The target is a putative Se/S carrier protein-like domain-containing protein from Facklamia.

Target sequence (residues unprefixed): MSQKQYVYATFNNTLDAMAAEKLFKEQDIPGRLVIIPRELSAGCGMAWRSQPDQKQRLVQVAQDHDLDLKQVAII

Starting antibody Fv (H: heavy, L: light, each numbered sequentially): VH: QVQLVQSGAEVKKPGSSVKVSCKASGGSISNYFISWVRQAPGQGLEWMGGIFASKGLTNYAQKFQGRVTITADESTSTAYMELSSLRSEDTAVYYCARIDDEKLRRSKNNNFILAIWGQGTTVTVSS VL: QSALTQPASVSASPGQSITISCTGTSSDVGYEFPVSWYQQHPGKAPKLLIFDVSKRLSGVSHRFSGSKSGNTASLTISGLQAEDEADYYCSSFFIEEGLVFGTGTKVTVL

The two are predicted to dock like this:
């Protein structure tokens, strides 16, 4: 019960990560940009970290705004 | 070959604003992140922020948040940096800069590798 | 608060080699995003020399080389020449600060 999980959305490049940060903040999605965890290997070295219950919302918001996510994973 | 041509030198009074232009010649600004970097006399380089015009994406260094506004006019291939509430410590040379697609194609994440620089615009803030 | 610390100055005689260090802080090390190096002569705009730690821009002399070990990137100038007398800056991207330039190093050719 002491292990905490997060959902991570990763990006192909730095501009996509910056665009995602702007979008997710505008949509009031909890989280922030962080250094990508070792378990995930993605293009720009950044990921958006949020609560696991936000997974579907991250995917849907990105899709609705034509923002490409490379990977979305709970770890 | 793309050139970034900046507007001329400016002398401003404290409390006023300055707007520097950066026109891309032989190319476009629409699909490139255009950065603004300044350098006070005898000092180092300081990133202020930038714009990716076609995505409507701006990013500002925290130090300048609230005082800097970066815009672009895609129809004239021109980016602008406006700095308000000028102080004497804002006296500096202001540069615009961007990537060079061809020379940096070996890089996977090249948007902040500044290969093409404008000539610089000197802004002097004095009473 | 991320910083890239460089020595303020380095000097050597023509033909010698010098190395300029660029050290990040432990909390925001620039190695997550590759380091670039710029040369600036007085009154001129900066000129990109090295990107992605060690990749030389086309047209840059092979006397310039870049490397990284741990939290420190290095620019080496071999066979030092008079025209190498300039200011040198490293740079990297940081999540919270954006693009950050190093403190700068003045190279003097004796």

All structures and binding effects here come from computation rather than measurement.

Problem: What does H:Leu57Phe/H:Asn109Tyr/L:Ile95Leu do to the starting design, our first template?

Solution: Predicted affinity is much lower. In the template, H:Leu57 in CDR-H2 rests on helical Met18 and Ala19, H:Asn109 in CDR-H3 hydrogen-bonds to Thr14, and L:Ile95 in CDR-L3 covers Leu33, Val34, Ile35 and Met46. The aromatic replacements may be too bulky, but the mutant has no reliable pose to inspect.

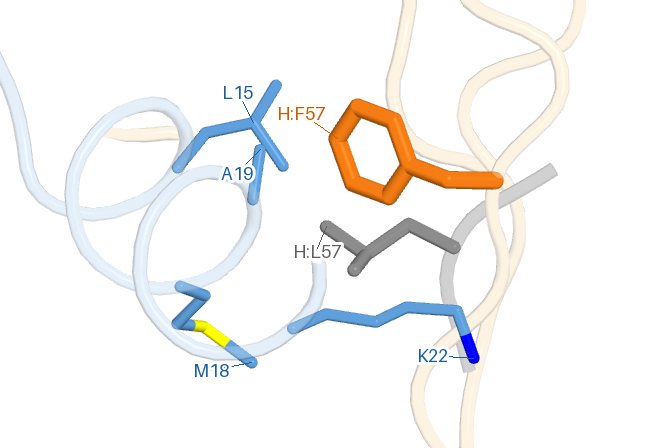
H:Leu57Phe beside Leu15, Met18, Ala19 and Lys22, with the old side chain gray, the new one orange and target residues blue. In every panel, a dashed line is a polar contact in that particular model; only those that persist from model to model count as bonds in the text.

Problem: How does H:Phe52His/H:Lys55Arg/H:Gly56Asp/L:Ile95Val compare?

Solution: It is predicted to be beneficial and becomes the template. In CDR-H2, H:Arg55 lies against Leu15 and forms a salt bridge with Asp16, which the lysine only grazed. H:Asp56 keeps the backbone hydrogen bond to Lys22 and adds a salt bridge to it. H:His52 and the smaller L:Val95 retain their predecessors' partners. Matching the helix's charges plausibly helps, though no mutation is tested alone.

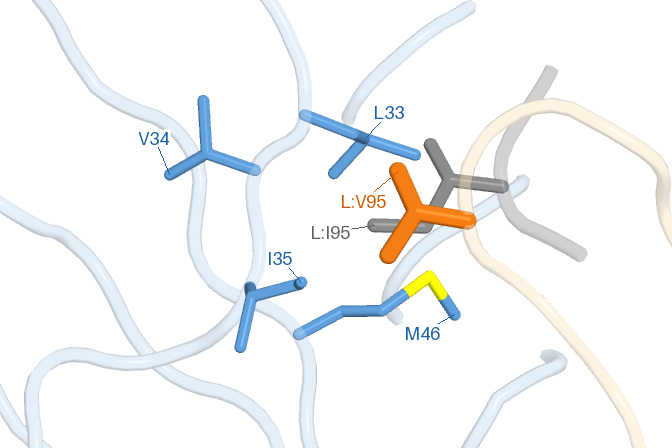
L:Ile95Val with Leu33, Val34, Ile35 and Met46.

Problem: What follows from H:Asn59Ile/H:Asn109His/L:Tyr31Trp?

Solution: The modelled interaction gets weaker. H:Ile59 in CDR-H2 still meets Met18, but H:His109 keeps only part of the asparagine's hydrogen bonding to Thr14 and loses Asn13. In CDR-L1, L:Trp31 gives up the tyrosine's contact with Ile35. The H:Asp56 salt bridge also goes, so the larger side chains may disturb the overall fit.

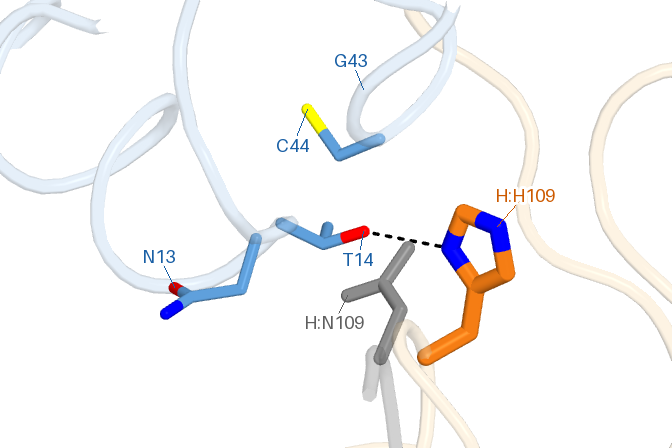
H:Asn109His with Asn13, Thr14, Gly43 and Cys44.

Problem: Suppose we restore two starting residues and add a tyrosine, with H:Asp56Gly/H:Asn109Tyr/L:Val95Ile?

Solution: This is predicted to be deleterious. Glycine keeps the backbone bond to Lys22 but has no charge to pair with it. H:Tyr109 trades the Thr14 hydrogen bonds for one to the Gly45 backbone, while L:Ile95 covers the same patch as valine. The lost polar contacts are the likelier cause.

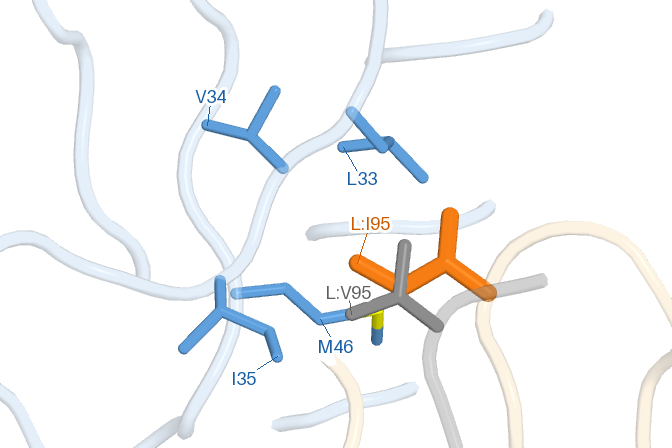
L:Val95Ile against Leu33, Val34, Ile35 and Met46.

Problem: What is the effect of H:Leu57Arg/H:Asn111Ser/L:Tyr31Phe?

Solution: Predicted affinity falls sharply, and no trustworthy pose emerges. The template's H:Leu57 lies on Leu15, Ala19 and Lys22, so arginine would bring positive charge onto a greasy surface beside a lysine. Serine also shortens the CDR-H3 residue touching Leu15, and phenylalanine removes a hydroxyl from the ring on Ile35. Any of these could contribute.

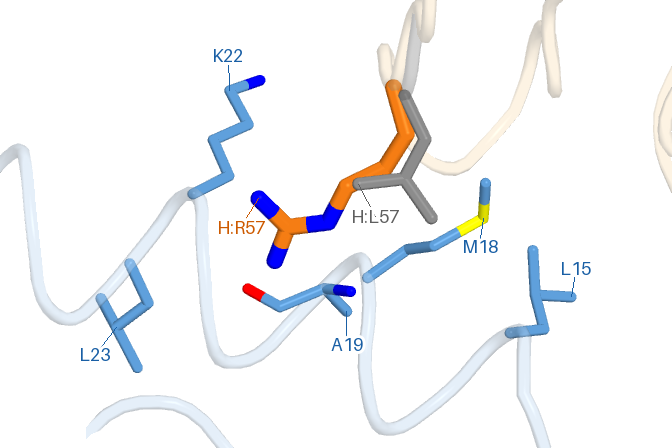
H:Leu57Arg laid onto the template's pose, near Leu15, Met18, Ala19, Lys22 and Leu23.

Problem: How does the binder respond to H:Asp56Glu/L:Phe93Tyr/L:Val95Thr/L:Glu96Asp?

Solution: The modelled interaction weakens and the pose shifts. The longer H:Glu56 loses hold of Lys22. In CDR-L3, polar L:Thr95 swaps valine's hydrophobic packing for a hydrogen bond to the Leu33 backbone, L:Tyr93 leaves Thr14 and bonds to Glu21, and L:Asp96 pairs with Lys25 instead of Arg32. H:Asn109 also loses its Thr14 bonds. The new polar contacts apparently fail to repay these losses.

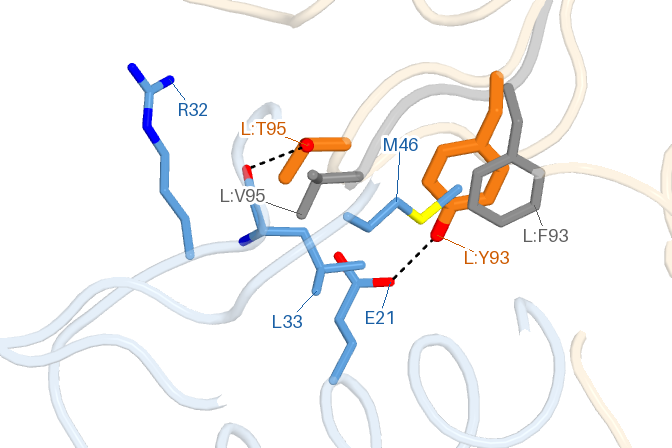
L:Val95Thr and L:Phe93Tyr with Glu21, Arg32, Leu33 and Met46, the old binder laid onto the new pose.

Problem: What happens in CDR-H2 with H:Asp56Lys/H:Leu57Gly?

Solution: The pair is predicted to be strongly deleterious, leaving no dependable pose. Lysine puts a like charge where aspartate paired with Lys22, and glycine removes the side chain covering Leu15 and Ala19. Repulsion and lost packing are both reasonable explanations.

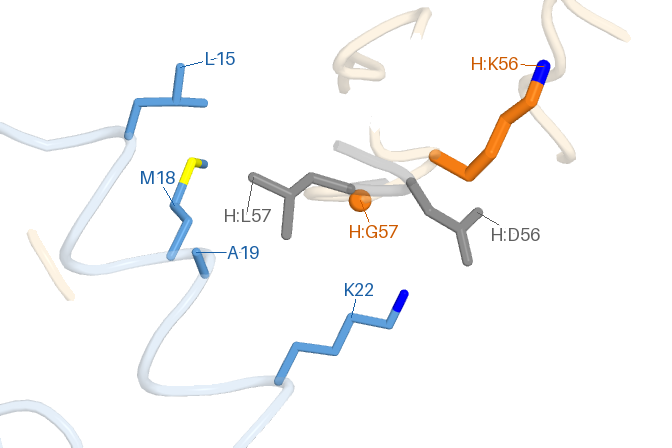
H:Leu57Gly and H:Asp56Lys laid onto the template's pose, near Leu15, Met18, Ala19 and Lys22.

Problem: Where does H:Arg55Asn/H:Leu57Lys/L:Asp28Asn/L:Tyr31Ser leave us?

Solution: Predicted affinity is far lower, and the binder's placement is uncertain. The asparagines remove the charges that paired H:Arg55 with Asp16 and, in CDR-L1, L:Asp28 with Arg38. Lysine replaces the leucine on the helix, and serine removes the ring on Ile35. With so much changed, blame cannot be assigned.

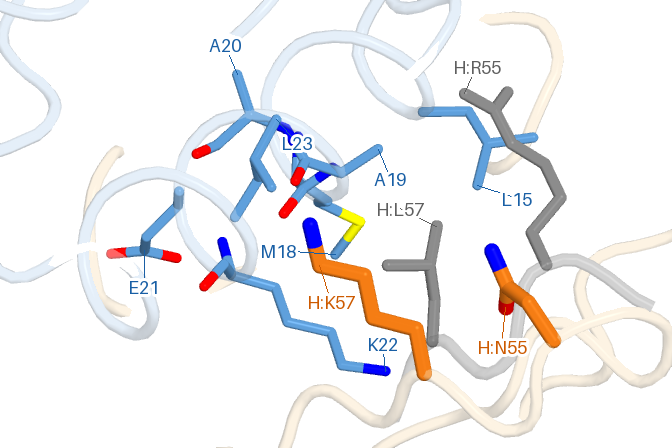
H:Leu57Lys and H:Arg55Asn laid onto the template's pose, near Leu15, Met18, Ala19 and Lys22.

Problem: What about H:His52Tyr/H:Phe112Asn/L:Asp28Gly/L:Glu32Met?

Solution: The modelled interaction gets much weaker. None of the new residues holds a stable contact. Gone are H:His52 on Leu15, H:Phe112 of CDR-H3 on Thr14 and Met18, the L:Asp28 salt bridge, and L:Glu32 of CDR-L1 on Ile35 and Gly45. H:Lys108 picks up Thr14, Gly43 and Cys44, which seemingly cannot make up for uncovering the hydrophobic helix face.

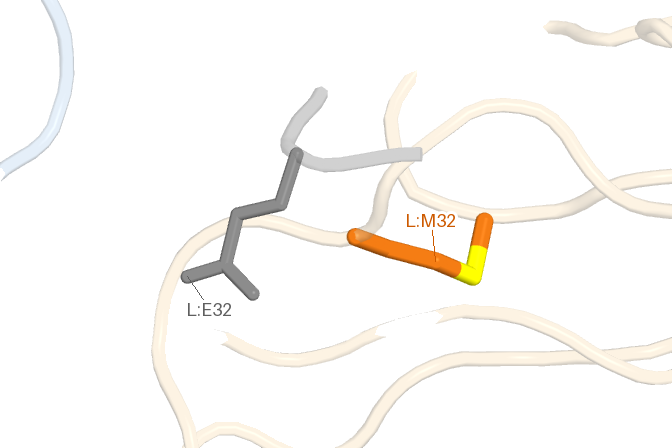
L:Glu32Met, with the old binder laid onto the new pose and no target residue close enough to draw.

Problem: How does H:Asp56Asn/L:Tyr31Arg/L:Phe93Ile fare?

Solution: It is predicted to be roughly neutral, so the template stays. H:Asn56 keeps the backbone bond to Lys22 without the salt bridge. L:Arg31 leans on Arg38 despite their like charges, L:Ile93 only brushes Thr14 and Met46, and H:Asn109 loses its Thr14 hydrogen bonds. L:Asp28 gains Ile35, but the contacts do not really explain this tolerance.

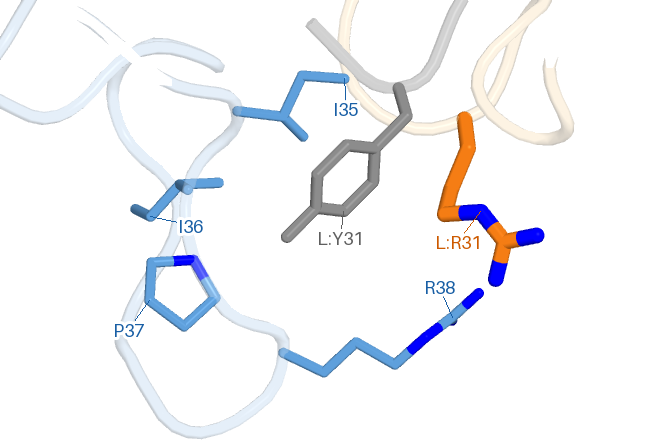
L:Tyr31Arg with Ile35, Ile36, Pro37 and Arg38.

Problem: What comes of the hydrophobic swaps H:Ile34Val/H:Leu57Phe/L:Val95Leu?

Solution: Predicted affinity drops steeply. Position 34 in CDR-H1 has no lasting target contact either way. H:Phe57 adds Met18 to the leucine's partners, but neighboring H:Asp56 loses both its bonds to Lys22, and H:Phe33 leaves Met18. L:Leu95 misses Ile35. Shape seems to matter as well as hydrophobicity, with the ring perhaps displacing its neighbors.

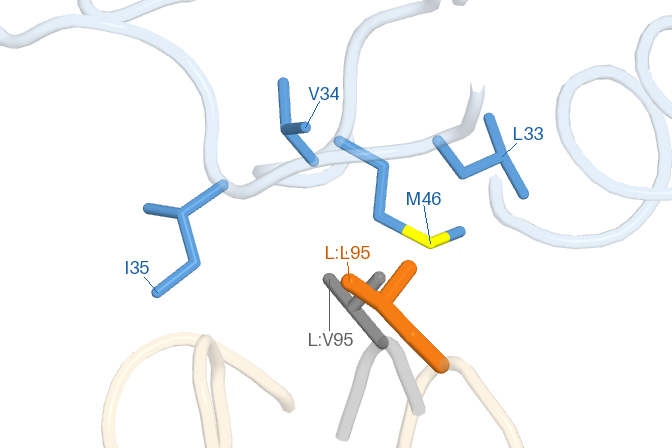
L:Val95Leu with Leu33, Val34, Ile35 and Met46.

Problem: What does H:Arg55Tyr/H:Asn109Tyr/H:Ile113Asp/L:Val95Ile change?

Solution: The mutant is predicted to bind more weakly. H:Tyr55 still covers Leu15 but cannot form a salt bridge with Asp16, and H:Tyr109 merely skims Thr14 where asparagine hydrogen-bonded. L:Ile95 keeps valine's partners, and position 113 in CDR-H3 remains without steady contact. The salt bridges to Lys22 and Arg32 vanish too, suggesting a broad loss of polar pairing.

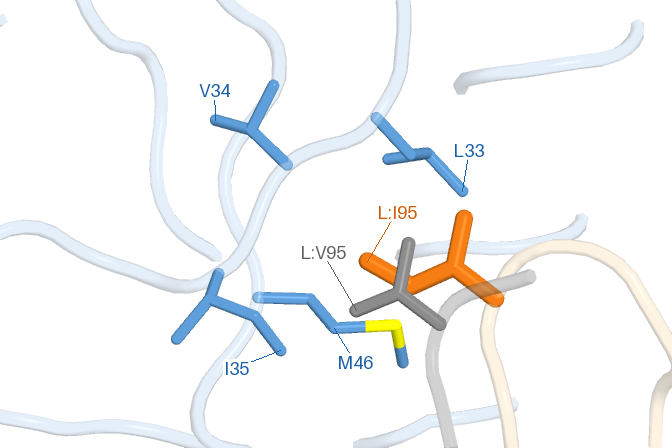
L:Val95Ile beside Leu33, Val34, Ile35 and Met46.

Problem: What do we get from H:Lys103Glu/L:Phe93Tyr?

Solution: Predicted affinity is about the same, and neither mutation is kept. The charge reversal falls at a CDR-H3 position with no persistent target contact. L:Tyr93 stays on Met46 but leaves Thr14. H:Asn109 loses its bond to the Thr14 backbone while H:Lys108 gains Gly43, small changes that may cancel.

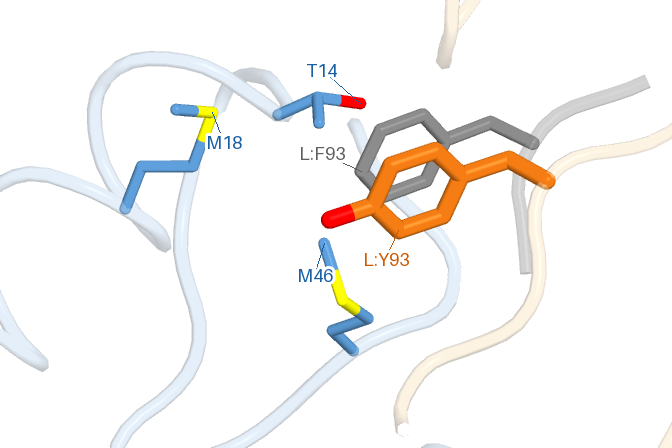
L:Phe93Tyr with Thr14, Met18 and Met46.

Problem: And H:Ile113Val/L:Pro34Ser/L:Phe93Tyr?

Solution: The modelled interaction gets stronger, making this the new template. L:Tyr93 now reaches Met18 as well as Thr14 and Met46, and L:Tyr31 gains Arg38. Neither H:113 nor L:34 in CDR-L1 steadily touches the target, before or after. Since the same tyrosine brought no gain in the previous mutant, these companions may help by adjusting how the loops sit.

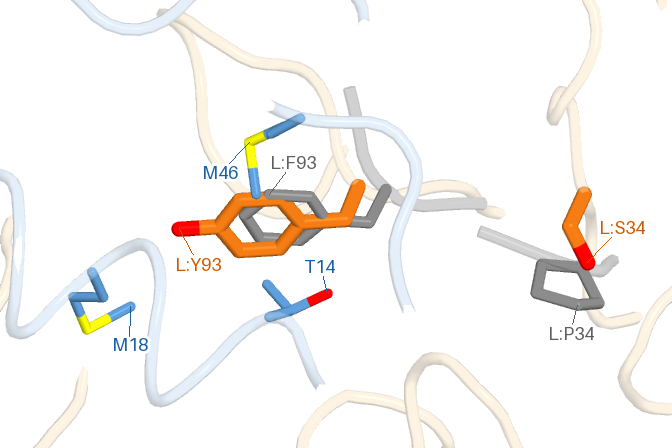
L:Phe93Tyr and L:Pro34Ser with Thr14, Met18 and Met46.

Problem: What results from H:Asn59Phe/L:Glu32Trp?

Solution: These mutations are predicted to be highly deleterious. H:Phe59 keeps Met18 and adds Leu15, yet H:Phe33 loses Met18 and H:Asp56 lets go of Lys22. L:Trp32 abandons the glutamate's contact with Gly45. The losses resemble those in the H:Ile34Val/H:Leu57Phe/L:Val95Leu mutant, hinting that an extra ring crowds CDR-H2.

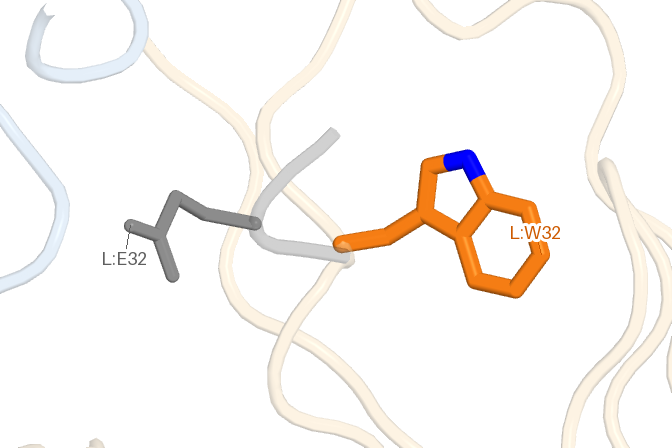
L:Glu32Trp, with the old binder laid onto the new pose and no target residue within drawing range.

Problem: How does the light chain respond to L:Ser27Asn/L:Tyr31Ile/L:Tyr93Gly?

Solution: Predicted affinity is greatly reduced, with no credible pose. In the template, L:Ser27 of CDR-L1 hardly reaches Ile35, whereas L:Tyr31 rests on Arg38 and hydrogen-bonds to the Leu40 backbone, a bond the isoleucine side chain cannot make. Glycine removes the ring spanning Thr14, Met18 and Met46. Losing both tyrosines is the probable cause.

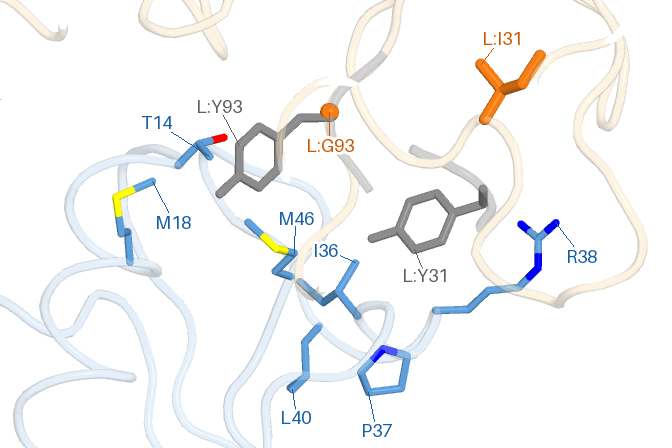
L:Tyr31Ile and L:Tyr93Gly laid onto the template's pose, near Thr14, Met18, Arg38, Leu40 and Met46.

Problem: What is the outcome of H:Arg105Lys/L:Asp28Ala?

Solution: Predicted affinity is higher, and both mutations are kept. Position 105 in CDR-H3 makes no steady contact with either side chain. L:Asp28, no longer paired with Arg38 in this template, only grazes Ile35, as does alanine. The contacts leave the gain unexplained.

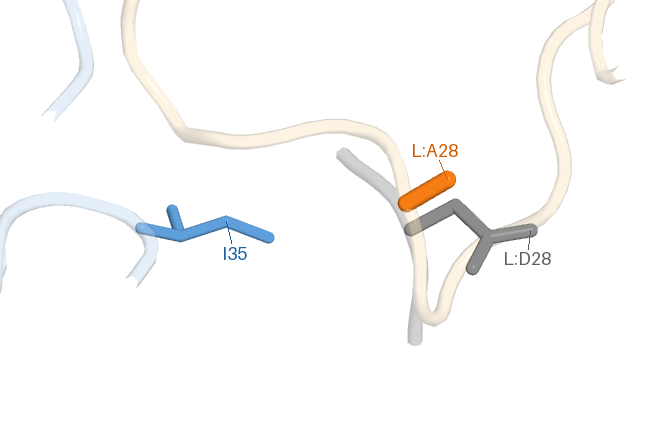
L:Asp28Ala next to Ile35.

This last mutant is the best design overall, with a confidently modelled interface and much higher predicted affinity than the start. It carries H:Phe52His/H:Lys55Arg/H:Gly56Asp/H:Arg105Lys/H:Ile113Val/L:Asp28Ala/L:Pro34Ser/L:Phe93Tyr/L:Ile95Val.

Final sequence: VH: QVQLVQSGAEVKKPGSSVKVSCKASGGSISNYFISWVRQAPGQGLEWMGGIHASRDLTNYAQKFQGRVTITADESTSTAYMELSSLRSEDTAVYYCARIDDEKLKRSKNNNFVLAIWGQGTTVTVSS VL: QSALTQPASVSASPGQSITISCTGTSSAVGYEFSVSWYQQHPGKAPKLLIFDVSKRLSGVSHRFSGSKSGNTASLTISGLQAEDEADYYCSSYFVEEGLVFGTGTKVTVL

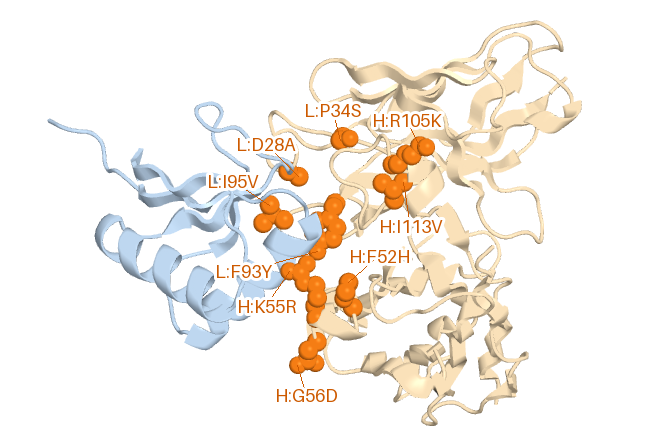
The final complex, with the target pale blue, the binder pale orange and side chains that differ from the start as orange spheres.

So what does this target want? Mutations always came in groups, so each preference is an inference. The predictions favor closely fitted cover for the helix face at Leu15, Met18 and Ala19, supplied by H:Phe33, H:His52, H:Leu57, H:Asn59, H:Asn111 and H:Phe112. Leucine at H:57 stands out, since every mutant that replaces it, with something aromatic, charged or tiny, fares far worse.

Around that face, the predictions favor arginine at H:55 for Asp16 and a compact hydrogen-bonding asparagine at H:109 for Thr14. Aspartate suits H:56 opposite Lys22, although the final design keeps only the backbone bond there and asparagine appears tolerable. On the light chain, they favor a small branched hydrophobe, valine, at L:95 for Leu33, Val34, Ile35 and Met46, an aromatic ring at L:93 between the helix and Met46, and tyrosine at L:31 against Arg38.

The predictions argue against positive charge at H:56 or H:57, rings at H:57, H:59 or H:109, a polar side chain at L:95, and stripping the rings from H:112 or L:93.